# Fitting a minibinder to a Paenibacillus decarboxylase

The binder covers a mostly helical surface where leucines and a tryptophan lie among acidic side chains. This surface belongs to 2-oxo-4-hydroxy-4-carboxy-5-ureidoimidazoline decarboxylase from an unclassified Paenibacillus.

Target sequence: MDQINACTREQFIAWLGTIFEHSPWVAASASAARPFASVEALHDAMMNVVRESRVETIIDLFRAHPDLGTRLSVAEYSAIEQQGAGLDQLTTDEYELFLGLNQTYVKSFGFPFIFAVRGKKKEDILAAMEARLWHSAAEEIEQALREIEKISGFRLRDLIME

Starting binder: QSSDSFDRLLRRLARRWARKLRRLRREGKFRINMRKLRAFRRVYGKFFDLYEDEDGDVVFRRRRRQ

Predicted structure:
């Protein structure tokens, strides 16, 4: 934490700007709230930046995420997470179910299905997709934010704990 | 095995969806029900033959692979 609190704004953004998918503005805004007492305080500040944004900005953040049905060449963190869930070893039937659910999800909500896959199995992901299709738009925006909170938390702790 | 565990998952998910369709029909939410029924057919129609029972509820039978 001492290095994060002491570095330049440019260094802060260079180190933390990719924690949120294609959204370095989150790190840029969070830099102004230094010093942070902990990794948790830093993460909370970043999540507050996101949650306090206009809904259009939040949806743009969601849309910056790769679509699940086409994700085979993604950023290093995303690829590692997908391998842990077994998404690189789908049967044809499994792939077709994923594809059908994903296409239905995107048609219903207008943004990619966002799910924190670390520690999850492909069955967990399929069950979550089915269940979340029954959410209202408002419910699903909140759910996607909770998933982004998990994803960014994993990425932040991986980055700082190394 | 992937085939057997997938088939159990597939049936469980389809049953959950069908129960929600039945609830929407009983609640008179026909526009939402029709939208969700079309989605059910798009997602699960490759895996199930779909029927209506005498009460108008969606029922399904696992489609035989090859």
């Amino acid at each position: 934490m001492d290095q994060i609190n002491a570095c330049t704004r440019e260094q802060f953004i260079a180190w933390l700007g990719t924690i949120f998918e294609h959204s370095p503005w989150v790190a840029a805004s969070a830099s102004a709230a230094r010093p942070f007492a902990s990794v948790e305080a830093l993460h909370d500040a970043m999540m507050n930046v996101v949650r306090e944004s206009r809904v259009e900005t939040i949806i743009d953040l969601f849309r910056a995420h790769p679509d699940l049905g086409t994700r085979l060449s993604v950023a290093e963190y995303s690829a590692i997470e997908q391998q842990g869930a077994g998404l690189d070893q789908l049967t044809t039937d499994e792939y077709e179910l994923f594809l059908g659910l994903n296409q239905t999800y995107v048609k219903s909500f207008g943004f990619p299905f966002i799910f924190a896959v670390r520690g999850k199995k492909k069955e967990d992901i399929l069950a979550a997709m089915e269940a979340r299709l029954w959410h209202s738009a408002a419910e699903e925006i909140e759910q996607a934010l909770r998933e982004i909170e998990k994803i960014s938390g994993f990425r932040l702790r991986d980055l700082i704990m190394e | 095995q992937s085939s057997d565990s997938f088939d159990r998952l597939l049936r469980r998910l389809a049953r959950r969806w069908a129960r929600k369709l039945r609830r929407l029909r009983r609640e008179g939410k026909f526009r939402i029900n029709m939208r969700k029924l079309r989605a059910f057919r798009r997602v699960y129609g490759k895996f199930f033959d779909l029927y209506e029972d005498e009460d108008g509820d969606v029922v399904f039978r696992r489609r035989r692979r090859q």

The 66-residue binder meets the target mainly through two helices. Every residue numbered above 90 here is the target's. Each variant is made from, and compared with, the best design so far, called the parent. All structures and effects on binding are computed, and none has been tested by experiment.

## The acidic borders

Problem: What follows from L9I+R23E+K46R+F47W, two substitutions in each helix?

Solution: The variant ranks better and becomes the parent. In the second helix, Trp47 keeps the phenylalanine's contacts with target Asp93, Glu96 and Leu97 and adds a hydrogen bond to Asp93, while Arg46 forms a salt bridge with Glu96, which the lysine only grazes. In the first, Ile9 keeps Glu123 but loses Leu126, and position 23 has no lasting contact either way.

Elsewhere, binder Arg16 settles against Glu130 and Ala131, while the Lys20 salt bridge to Glu130 and the Arg42 hydrogen bond to Thr104 disappear. The new polar contacts may outweigh these losses, but no substitution can be credited alone.

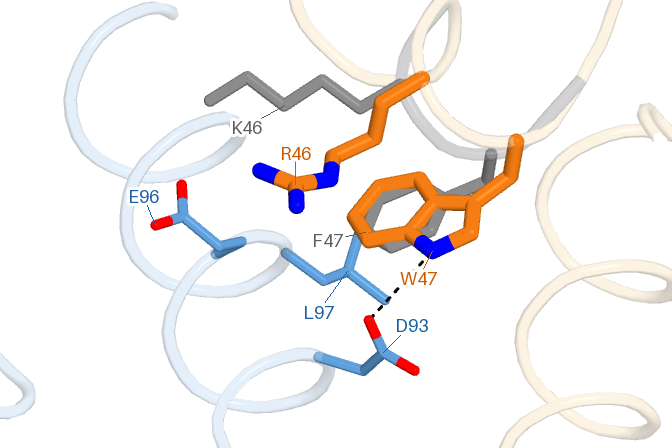
F47W and K46R beside target Asp93, Glu96 and Leu97, with old side chains gray, new ones orange and target residues blue. Each close-up shows one of several predicted models, with close polar atoms joined by dashes; the description keeps to bonds found in a majority of the models.

Problem: How does S5M+K20E+L21I+Y44R fare?

Solution: It ranks far worse, and the model cannot place it reliably. In the parent's first helix, Ser5 and Leu21 only brush the target, while Lys20 rests on target Trp134. In the second, Tyr44 covers Leu97. Arginine may suit that leucine poorly, and Glu20 may be repelled by nearby Glu130.

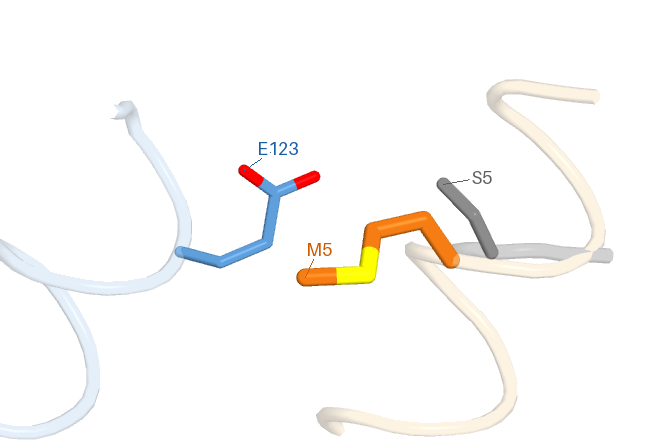
S5M near target Glu123, overlaid on the parent's pose.

Problem: What does S5E+F40A, one substitution in each helix, do?

Solution: The pair is predicted to improve binding and is carried forward into the new parent. Ser5 grazes target Glu123, whereas Glu5 has no lasting contact, and neither Phe40 nor Ala40 steadily meets the target. The contacts do not explain the gain.

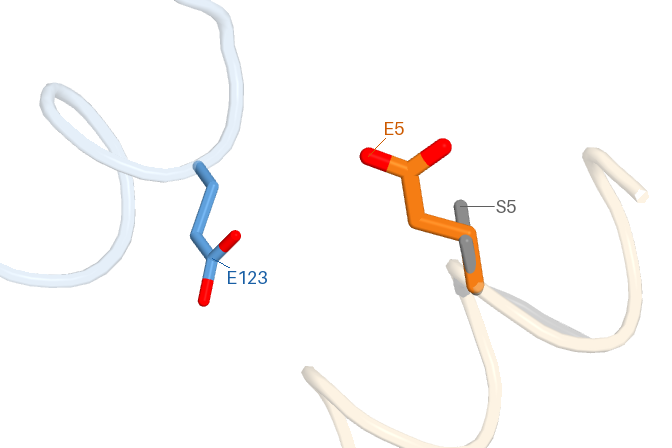
S5E shown with target Glu123.

Problem: How does F6Y+I9R+R16W+W47G compare with the parent?

Solution: It is far inferior by the score, with no dependable pose. The parent's Phe6 and Trp47 both lie against target Asp93 and Leu97, Ile9 meets Glu123, and Arg16 pairs with Glu130. Glycine removes a broad ring and tends to loosen helices, and Trp16 cannot form a salt bridge, so several causes are plausible.

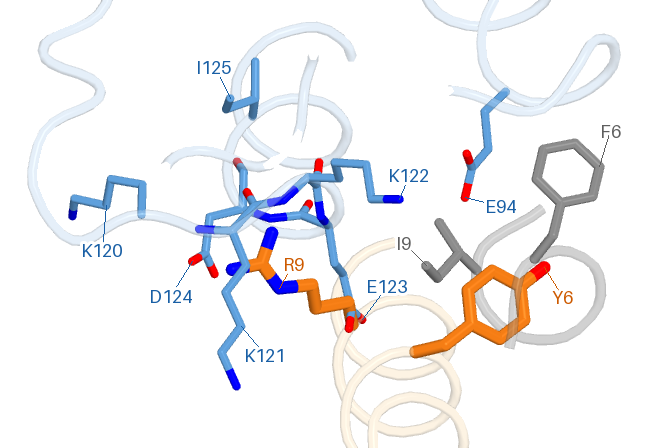
F6Y and I9R on the parent's pose, with target residues including Glu94, Lys122 and Glu123.

## The leucines and their neighbors

Problem: What is the effect of R12Y+K36M+R42E+V43I, mostly in the second helix?

Solution: The set is predicted to be harmless, ranking about level with the parent, which stays. Glu42 turns a like-charge encounter with target Lys107 into a salt bridge, but Tyr12 gives up the bridge to Glu123. Met36 trades a hydrogen bond to the Leu133 backbone for nonpolar contact and still touches Trp134. Ile43 keeps Leu101 and exchanges Gly100 for Thr104. Gains and losses may cancel.

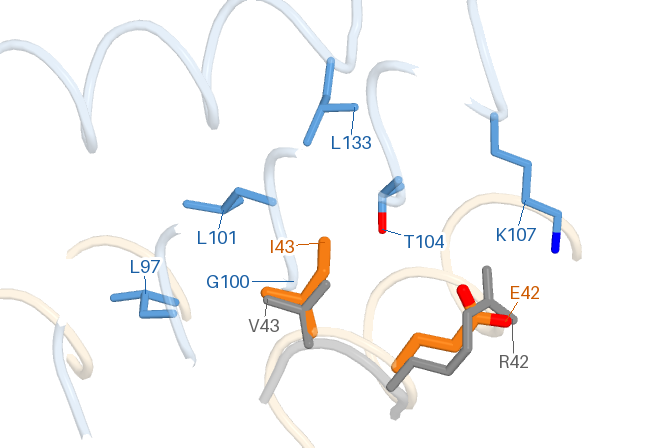
V43I and R42E with target residues including Gly100, Leu101, Thr104 and Lys107.

Problem: How does the first helix take F6L+L10Y+L13H+W17V?

Solution: The variant is predicted to bind far worse, and its placement is uncertain. In the parent, Phe6 and Leu10 cover target Leu97, Leu13 lies on Leu126, Ala127 and Glu130, and Trp17 spans Glu130, Leu133 and Trp134. Changing size or polarity all along this nonpolar stripe probably spoils its fit.

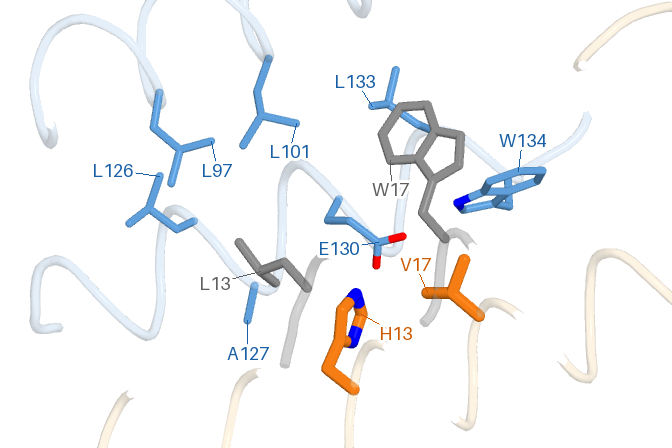
L13H and W17V on the parent's pose, with target residues including Leu126, Glu130 and Trp134.

Problem: Where does R8H+L13A+K20F+K36H rank?

Solution: It ranks far worse than the parent. Ala13 keeps target Glu130 but no longer reaches Leu126 or Ala127. His8 loses the salt bridge to Glu123 and His36 the hydrogen bond to the Leu133 backbone, although Phe20 and His36 still touch Trp134. Binder Val43 gains Thr104, but Leu10 leaves Leu97 and Arg12 loses its own bridge to Glu123. Thinner packing and lost charge pairing probably both contribute.

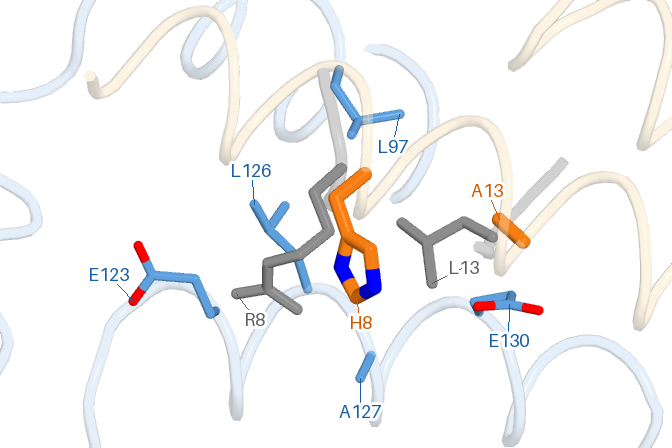
L13A and R8H with target Leu97, Glu123, Leu126, Ala127 and Glu130.

## Around target Glu130

Problem: What happens with R16A+A39G, which shortens a side chain in each helix?

Solution: Binding is predicted to be greatly impaired, and no reliable pose emerges. The parent's Arg16 lies along target Glu130 and Ala131 and forms a salt bridge with the glutamate, which alanine cannot do. Ala39 only skims Thr104, but glycine could weaken the second helix, so the arginine may not be the whole story.

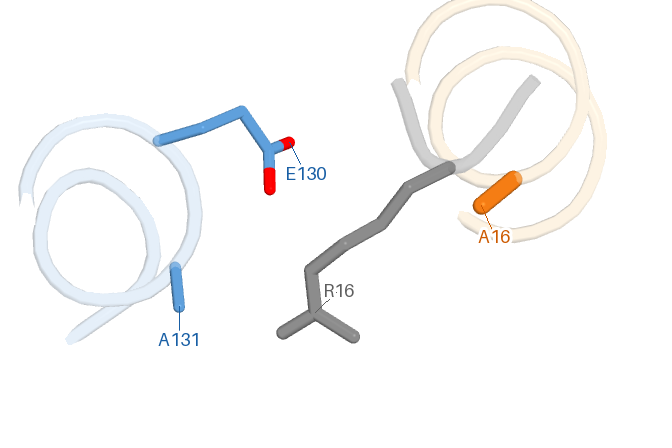
R16A on the parent's pose, with target Glu130 and Ala131.

Problem: What comes of S2D+L13N+R16K+V43A?

Solution: By the score it is far inferior. The binder shifts, polar Asn13 loses target Leu126 and Ala127, and Lys16 scarcely reaches Glu130 despite keeping the positive charge. Ala43 only brushes Gly100 and Leu101, which valine covers, and Asp2 loses a faint touch on Thr91. Binder Ile9 and Arg12 also give up their contacts with Glu123, and Arg42 moves away from Lys107. Reach and shape appear to matter as well as charge.

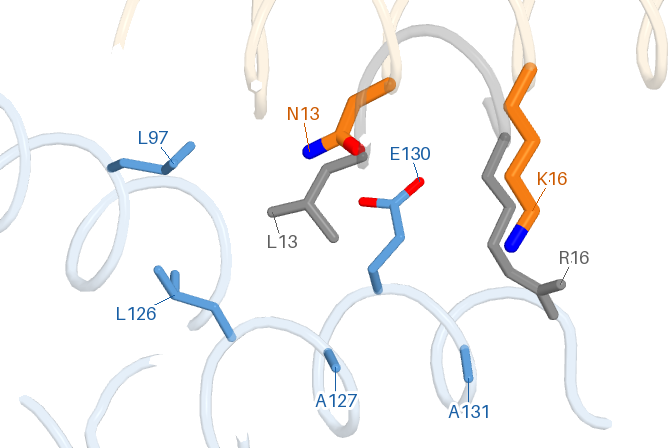
L13N and R16K with target Leu97, Leu126, Ala127, Glu130 and Ala131.

Problem: What about I32A+F60Y, in the second helix and second strand?

Solution: This pair is predicted to be very harmful. Neither position steadily touches the target before or after, yet the interface rearranges. Binder Leu10 leaves Leu97, and Glu130 loses both its salt bridge with Arg16 and its contact with Trp17. Meanwhile Lys36 gains a hydrogen bond to the target's His135 backbone, Leu37 meets Trp134 and Tyr44 meets Leu101. Altered packing within the binder may change how its helices are presented.

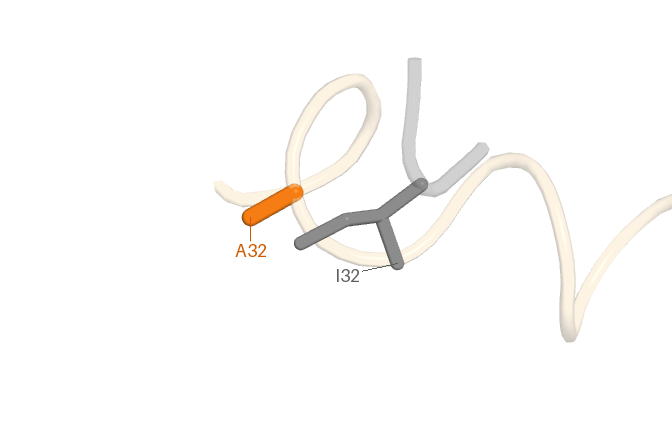
I32A, with no target residue near enough to be drawn.

## Target Trp134 and the flanks

Problem: How does F6K+L13Y+K20F+K36L perform?

Solution: It ranks far worse and cannot be placed with confidence. Lys6 removes the ring that lies on target Asp93, Glu94 and Leu97, and Tyr13 may be too bulky for the leucine's place against Leu126 and Ala127. The parent's Lys20 and Lys36 both touch Trp134, and a leucine side chain cannot reproduce the hydrogen bond from Lys36 to the Leu133 backbone.

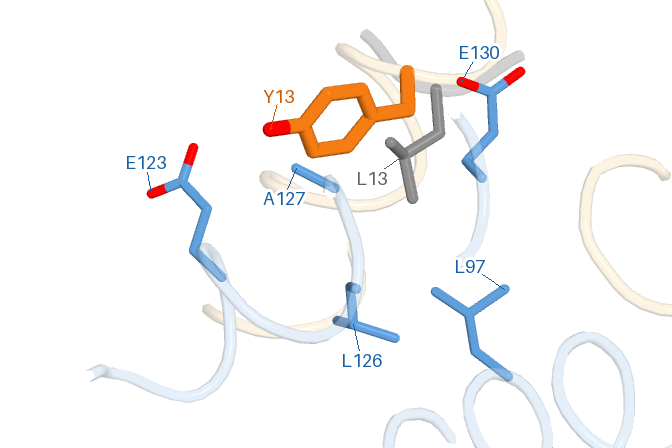
L13Y on the parent's pose, with target Leu97, Glu123, Leu126, Ala127 and Glu130.

Problem: What does R16N+K20E+K36E+A39I change?

Solution: The variant is predicted to bind much worse, with no trustworthy pose. It removes the Arg16 salt bridge to target Glu130 and reverses the charge of both lysines beside Trp134, which probably suits this acidic neighborhood poorly. Ile39 also adds bulk where alanine just reaches Thr104.

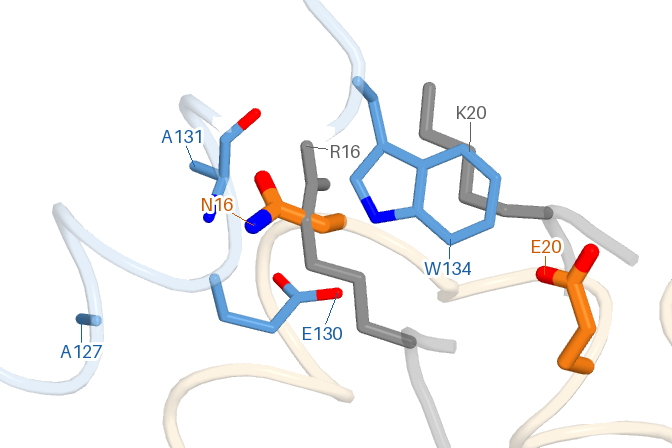
R16N and K20E on the parent's pose, with target Ala127, Glu130, Ala131 and Trp134.

Problem: How does L24E+R46M, one substitution per helix, turn out?

Solution: The score puts it far below the parent. Glu24 still touches target Trp134, Met46 still lies against Glu96, and binder Leu21 gains contact with Trp134, so the contacts do not account for the drop. One possibility is that both substitutions make the binder less positive against an acidic surface.

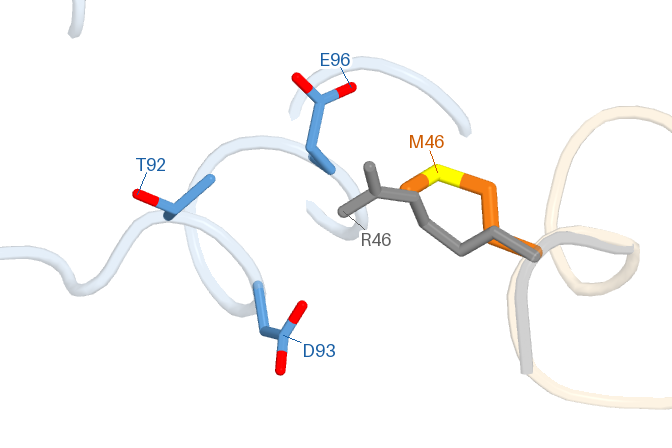
R46M with target Thr92, Asp93 and Glu96.

## Along the binder's first helix

Problem: What results from L13M+R16Y+W17F+R42N?

Solution: It is predicted to impair binding severely, and the pose is unresolved. The parent's Leu13, Arg16 and Trp17 all converge on target Glu130. Methionine and phenylalanine stay nonpolar but change shape, while tyrosine drops the charge. Any relief from removing Arg42, which sits near the like-charged Lys107, seems too small to compensate.

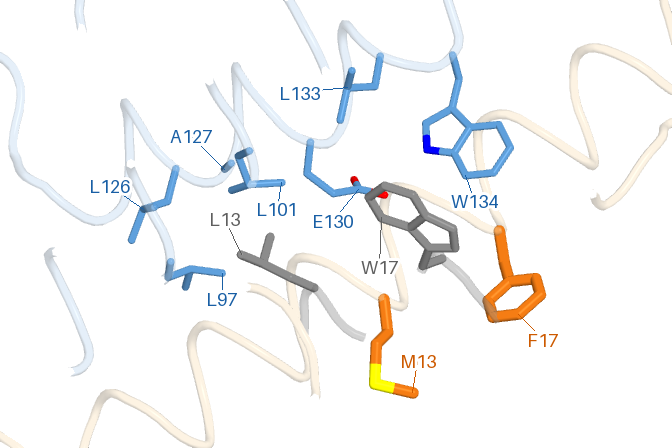
L13M and W17F on the parent's pose, with target residues including Leu126, Glu130, Leu133 and Trp134.

Problem: What do the two histidines of F6H+R12H do?

Solution: Together they rank far worse and leave the binder's position uncertain. In the parent, Phe6 covers target Asp93, Glu94 and Leu97, and Arg12 forms a salt bridge with Glu123. Histidine is more polar than phenylalanine and, unlike arginine, mostly neutral, so it may fill neither role.

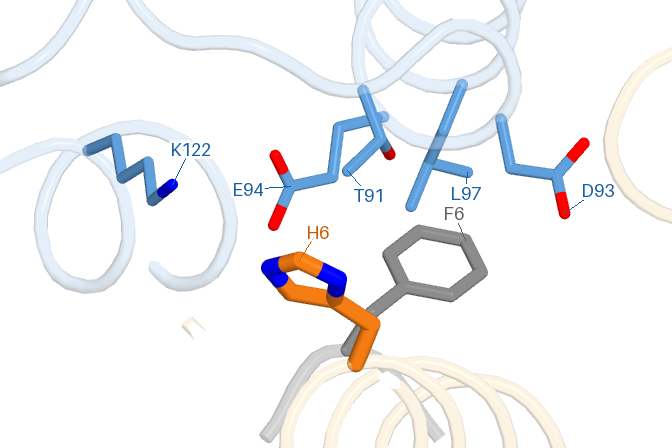
F6H with target Thr91, Asp93, Glu94, Leu97 and Lys122.

Problem: How does I9T+R16L compare?

Solution: It is much inferior by the score, without a reliable pose. Thr9 offers less nonpolar surface where isoleucine meets target Glu123. Leu16 might mimic the arginine's hydrocarbon stem against Ala131, but it cannot form the salt bridge to Glu130, a plausible source of the loss.

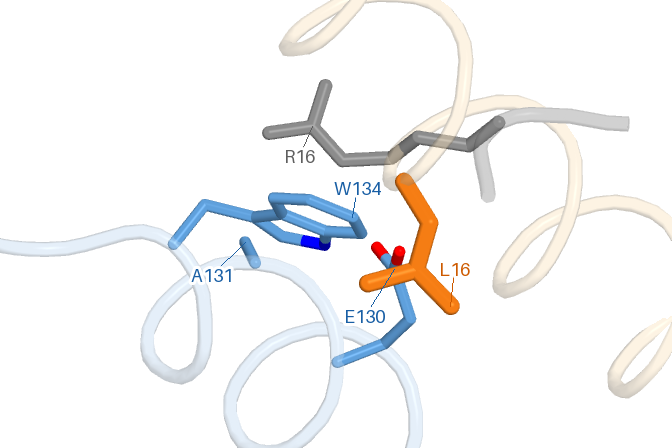
R16L on the parent's pose, with target Glu130, Ala131 and Trp134.

## The whole interface

The best design overall carries S5E+L9I+R23E+F40A+K46R+F47W. It ranks better than the start, and its interface is predicted with confidence.

Final binder: QSSDEFDRILRRLARRWARKLRELRREGKFRINMRKLRAARRVYGRWFDLYEDEDGDVVFRRRRRQ

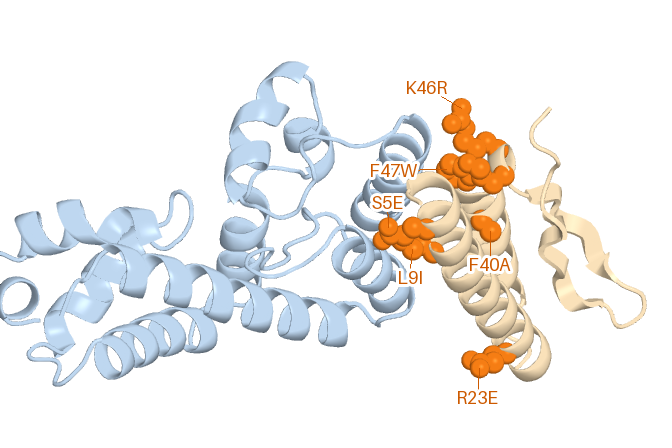
The final complex, with the target pale blue, the binder pale orange and side chains that differ from the start as orange spheres.

The predictions favor a nonpolar face bordered by positive side chains. Binder Phe6, Leu10, Tyr44 and Trp47 gather around target Leu97, with the tryptophan also hydrogen bonding to Asp93. Leu13 fits against Leu126 and Ala127, Val43 covers Gly100 and Leu101, and Trp17, Lys20 and Leu24 meet Trp134. Long basic side chains suit the target's acids: Arg8 and Arg12 at Glu123, Arg16 at Glu130 and Arg46 beside Glu96. Lys36 adds a hydrogen bond to the Leu133 backbone, though positions 12, 36, 42 and 43 tolerate one joint change.

The predictions disfavor replacing Phe6, Leu13 or Arg16 and placing acids near target Trp134. Every variant that does so ranks far worse, although always with other substitutions present. They also suggest caution away from the interface, since changing binder Ile32 and Phe60 together is predicted to be costly.